Side-chain swaps in a nanobody against a GH16 protein

The target is a bacterial GH16 domain-containing protein.

Target sequence: MRSAQILGIAFVSSIAFAPLAEAKSVSFSGYQWEVRGGQGGPGPNTWDDRNAWVDANGYLHLKIAWRNGRWTAAEVYMPQQRLGFGTYQFKVIGRPDLFDDNVVLGLFNYTRPDVGPDATNEIDIEFAKWGGSQPQMGNWAVYPAVTGIPYSHQAYPISLGGTYSTHRFQWSSSQVFFQALHGHQDGNVNQMASWLFNPPDSVQRVPQNPLPVHMNFWLFQGRAPKNGQEAEVVIAEFKFTPAP

Starting nanobody, numbered sequentially along the chain: QVQLVESGGGSVQAGGSLRLSCAASGSTSSVYVFGWFRQAPGKEREGVAALITPVDIPYYANSVKGRFTVSLDNAKNTVYLQMNSLKPEDTALYYCAARSSSGVVQLRASQFDYWGQGTQVTVSA

Every structure and change in binding described here is a computer prediction, with nothing measured in the lab.

Is the interaction likely to be reinforced by Val105Leu + Gln106Met? In the binder's CDR3 loop, Val105 makes a backbone-to-backbone hydrogen bond with target Ser194, while Gln106 touches target Ala193 and Pro157 and hydrogen-bonds to the proline's backbone. No, it is predicted to be badly undermined, and the starting design remains the incumbent, the best so far. The variant has no reliable placement on the target. Methionine cannot replace glutamine's hydrogen bond, but either swap could be responsible.

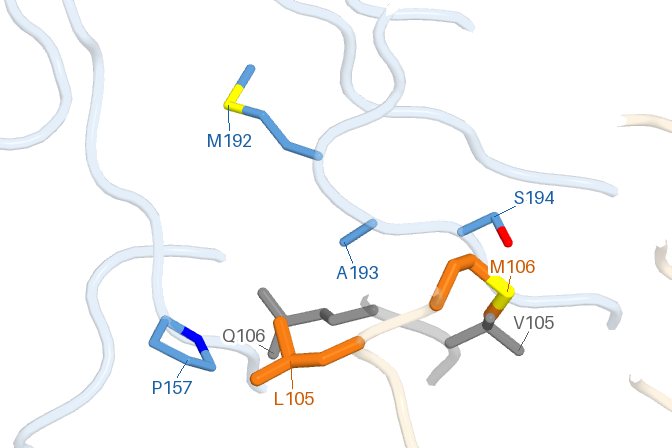
Val105Leu + Gln106Met overlaid on the earlier pose near target Pro157 and Ser194, with old side chains gray, new ones orange and target residues blue. The close-ups each come from a single predicted structure, whose polar contacts are dashed; the discussion ignores those that don't recur across predictions.

Does Pro54Val + Val104Tyr make the binder less effective? Its Pro54, in CDR2, rests on target Leu196, and its Val104 sits against target Trp140, Gln154 and Tyr156. Yes, the prediction is far less effective binding. No dependable pose emerges, so lost proline rigidity and added tyrosine bulk both remain suspects.

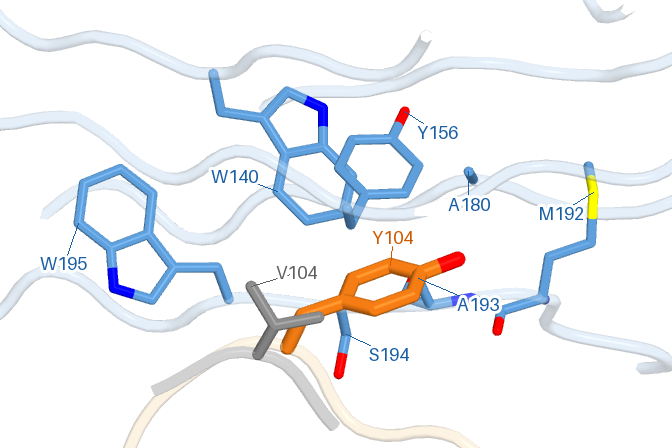
Val104Tyr overlaid on the earlier pose near target Trp140 and Tyr156.

Should we worry that Tyr59Ile might wreck binding? Tyr59, in CDR2, lies against target Gln191. No, it is expected to enhance binding, and this variant becomes the incumbent. Ile59 still meets target Gln191, while binder Val104 loses touch with target Trp140. The ring seems dispensable, though the contacts do not explain the gain.

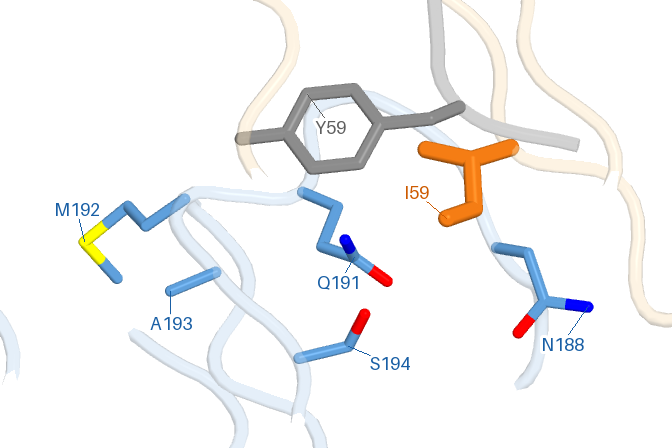
Tyr59Ile beside target Asn188 and Gln191.

Is Asp56Asn + Ile57Val an improvement over the incumbent? In CDR2, Asp56 has no lasting target contact, and Ile57 leans on target Phe177. No, it is predicted to be on par, and is not kept. Asn56 also stays clear and Val57 still reaches the ring, suggesting that neither the charge nor the extra carbon matters much.

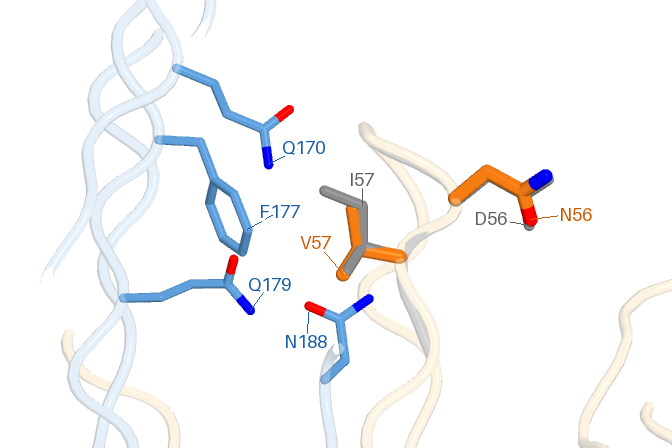
Asp56Asn + Ile57Val near target Phe177 and Asn188.

What is the impact of Ile57Val alone, which trims that same side chain against target Phe177? Negligible, by the prediction, so the incumbent stays. Valine keeps the contact, and binder Asn62 picks up target Val189. A smaller branched hydrophobe apparently serves equally well.

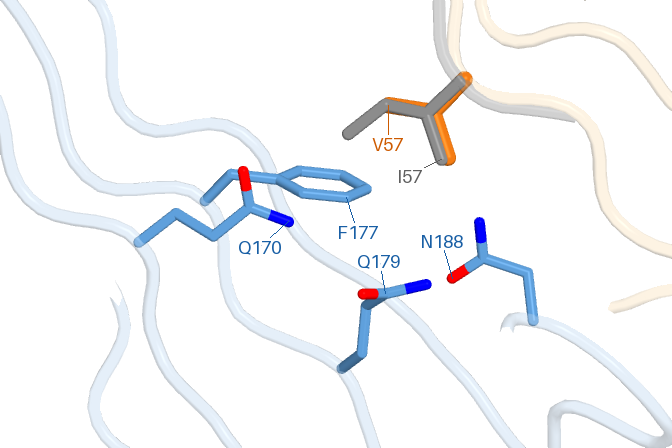
Ile57Val near target Phe177 and Gln179.

Is Val55Lys likely to strengthen the interaction? Val55, in CDR2, nestles against target Leu196. No, binding is predicted to weaken sharply. The variant finds no convincing pose, plausibly because a long, charged side chain is costly to bury against leucine.

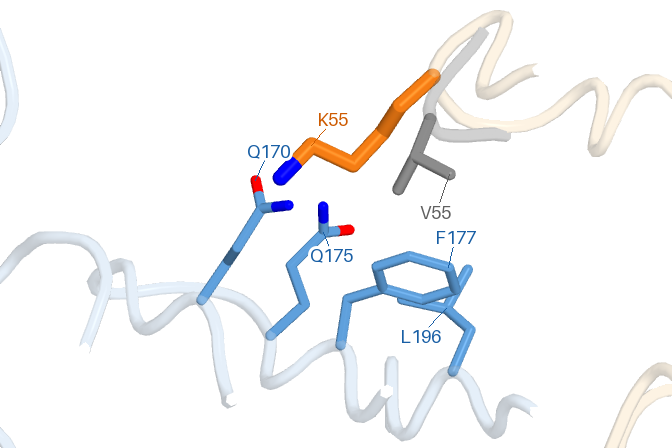
Val55Lys overlaid on the earlier pose near target Phe177 and Leu196.

Does Val104Ala render the binder less effective? The incumbent's Val104 touches target Gln154 and Tyr156. Yes, far less effective in the prediction. There is no trustworthy pose to inspect, but alanine is probably too small to cover the surface that valine buries.

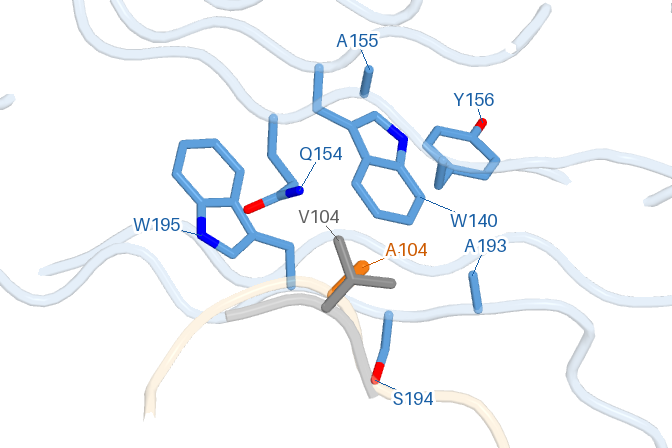
Val104Ala near target Trp140, Gln154 and Tyr156.

Is Pro54Asp + Val104Ile cause for worry? The proline sits on target Leu196, and the valine on target Gln154 and Tyr156. Yes, binding is predicted to worsen greatly. Asp54 only grazes target Leu196 and Asn198, whereas Ile104 keeps both partners and adds target Trp140. That points toward the charged aspartate beside a nonpolar patch, although the pair cannot settle it.

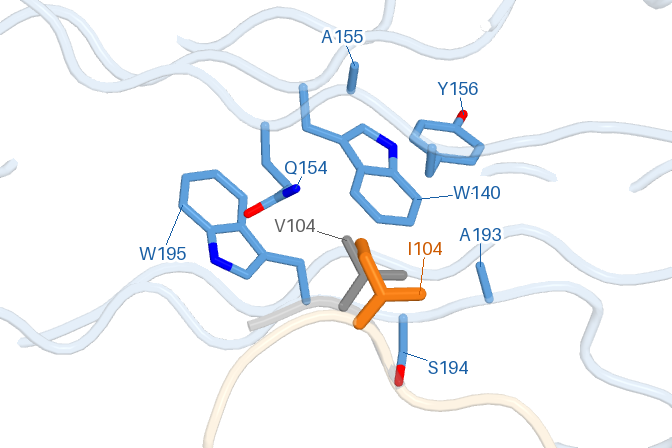
Val104Ile beside target Trp140, Gln154 and Tyr156.

Does Leu107Asn + Gln111Asn improve on the incumbent? Neither CDR3 residue has a consistent partner on the target. Yes, it is a predicted improvement, and both swaps carry forward. Asn107 brushes target Gln191 and Met192, while Asn111 makes no regular contact. Binder Asn62 gains target Val189, and binder Gln106 loses a hydrogen bond to the backbone of target Met192. These small shifts offer no clear explanation, and neither swap can claim the credit.

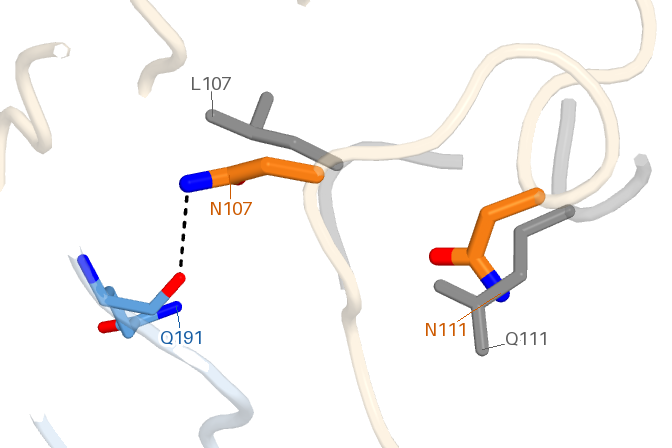
Leu107Asn + Gln111Asn shown with target Gln191.

How does Pro54Thr, replacing the ring that rests on target Leu196, affect binding? The computed effect is strongly negative. Thr54 only skims target Leu196 and Asn198, much as aspartate did. This lone swap shows that the proline matters, probably because it both shapes the loop and supplies a nonpolar contact.

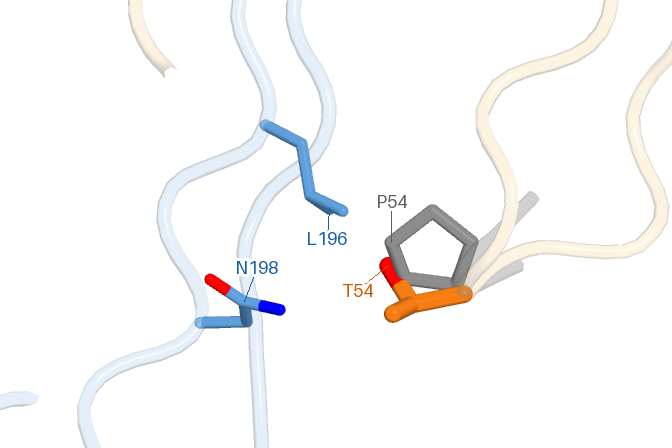
Pro54Thr near target Leu196 and Asn198.

Is the interaction likely to be reinforced by Ile52Arg + Val55Leu? These CDR2 residues contact target Phe177 and Leu196, respectively. No, it is predicted to be severely undermined. The variant cannot be placed with confidence. Arginine's charge against phenylalanine is a plausible cause, though leucine's different shape may contribute.

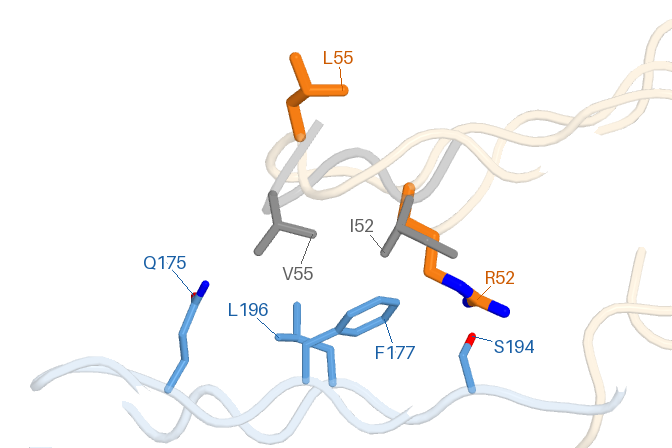
Ile52Arg + Val55Leu overlaid on the earlier pose near target Phe177 and Leu196.

Does Val104Thr + Val105Asn leave the binder less effective? Val104 meets target Gln154 and Tyr156, while Val105 pairs its backbone with that of target Ser194. Yes, predicted binding falls steeply. No reliable complex forms in the model. Both swaps put polar groups in place of hydrocarbon, which may make this stretch harder to bury against the target's strands.

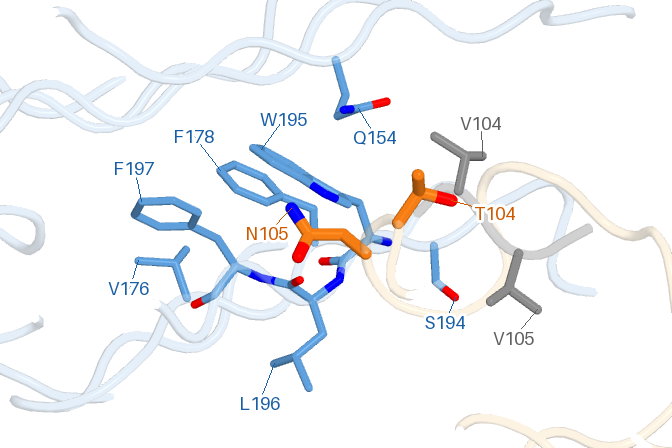
Val104Thr + Val105Asn overlaid on the earlier pose near target Gln154 and Ser194.

Should Tyr32Trp + Gln106Arg worry us? Tyr32, in CDR1, touches target Leu196, and Gln106 now rests on target Ala193. Yes, binding is expected to be much worse. The pose is too uncertain to read. Both replacements are larger and one is charged, so either could be a poor fit.

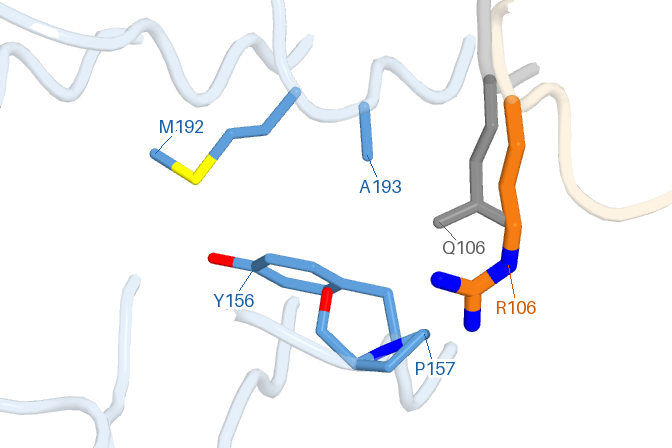
Gln106Arg overlaid on the earlier pose near target Pro157 and Ala193.

Is Val104Tyr alone an improvement on the valine that contacts target Gln154 and Tyr156? No, it is a predicted step backward. Tyr104 keeps both partners and adds target Pro157, and binder Gln106 regains its hydrogen bond to target Met192. However, binder Pro58 loses its backbone hydrogen bond to target Asn188, and binder Asn62 leaves target Asn190. The bulky ring may shift the nanobody enough to loosen these other contacts.

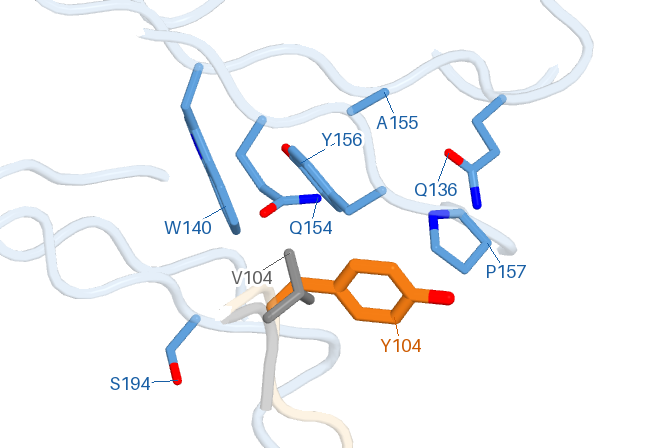
Val104Tyr beside target Gln154, Tyr156 and Pro157.

What impact does Ile57Met + Val104Tyr have? The isoleucine lies on target Phe177, and the valine on target Gln154 and Tyr156. The modelled impact is very negative. Met57 still meets target Phe177, Tyr104 again adds target Pro157, and the hydrogen bond from binder Pro58 is again lost. The drop exceeds that of tyrosine alone, hinting that flexible methionine fits less well than a branched side chain, at least in this combination.

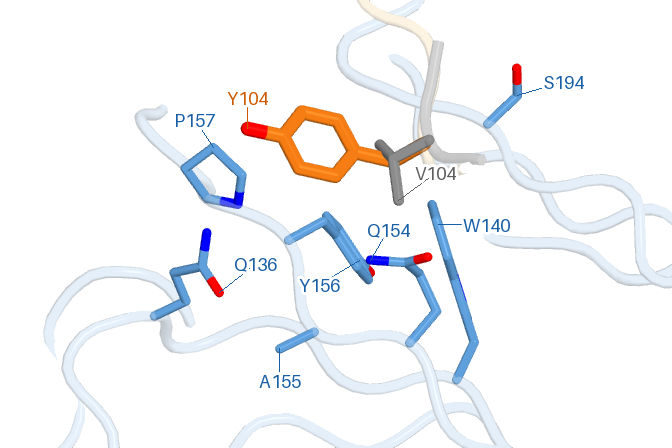
Val104Tyr in the double variant, beside target Gln154, Tyr156 and Pro157.

Is Val55Ile + Arg108Lys likely to reinforce the interaction? Val55 touches target Leu196, while Arg108, in CDR3, has no stable target contact. Yes, binding is predicted to strengthen, and both swaps are kept. Ile55 spans target Phe177 and Leu196, while Lys108 remains without a partner. Isoleucine's extra carbon plausibly fills out this hydrophobic patch, though neither swap is tested alone.

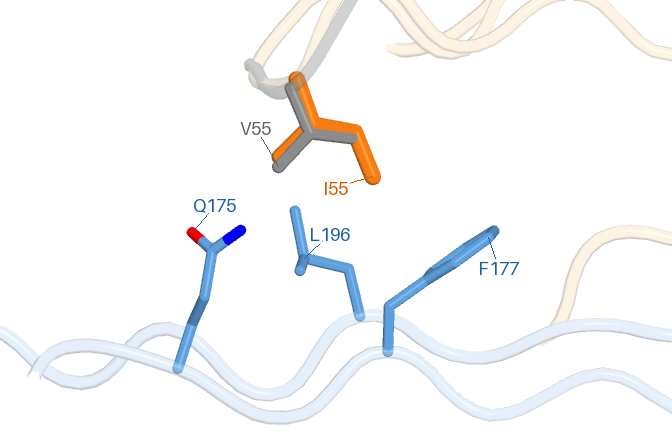
Val55Ile beside target Phe177 and Leu196.

The best design overall carries Val55Ile + Tyr59Ile + Leu107Asn + Arg108Lys + Gln111Asn. Its interface is confidently modelled, and it is predicted to bind far better than the starting nanobody.

Final sequence: QVQLVESGGGSVQAGGSLRLSCAASGSTSSVYVFGWFRQAPGKEREGVAALITPIDIPIYANSVKGRFTVSLDNAKNTVYLQMNSLKPEDTALYYCAARSSSGVVQNKASNFDYWGQGTQVTVSA

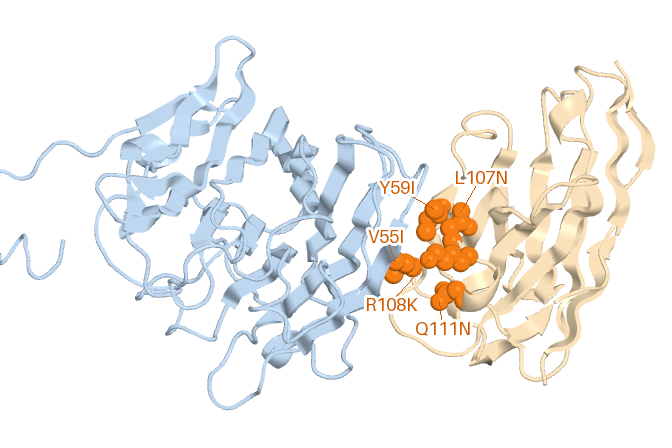
The final complex, with the target pale blue, the binder pale orange and side chains that differ from the start as orange spheres.

So what does this target want? The predictions favor compact hydrophobic side chains over target Phe177 and Leu196, supplied by binder Ile52, Pro54, Ile55 and either isoleucine or valine at 57. Against target Trp140, Gln154 and Tyr156, they favor a medium-sized hydrophobe at binder position 104: valine beats both alanine and tyrosine, while isoleucine remains unresolved. Beside target Gln191, binder position 59 does better with isoleucine than with tyrosine.

The favored pose also has backbone hydrogen bonds worth preserving, from binder Val105 to target Ser194, binder Pro58 to target Asn188, and binder Tyr60 to target Asn188 and Asn190. The binder's framework residues Asn62 and Lys65 rest on that same target loop. The predictions argue against replacing binder Pro54, bringing charge into the hydrophobic CDR2 patch, or adding bulk that gains a local contact at the expense of others. Changes at binder positions 32, 52, 105 and 106 also call for caution, although that evidence comes only from paired swaps.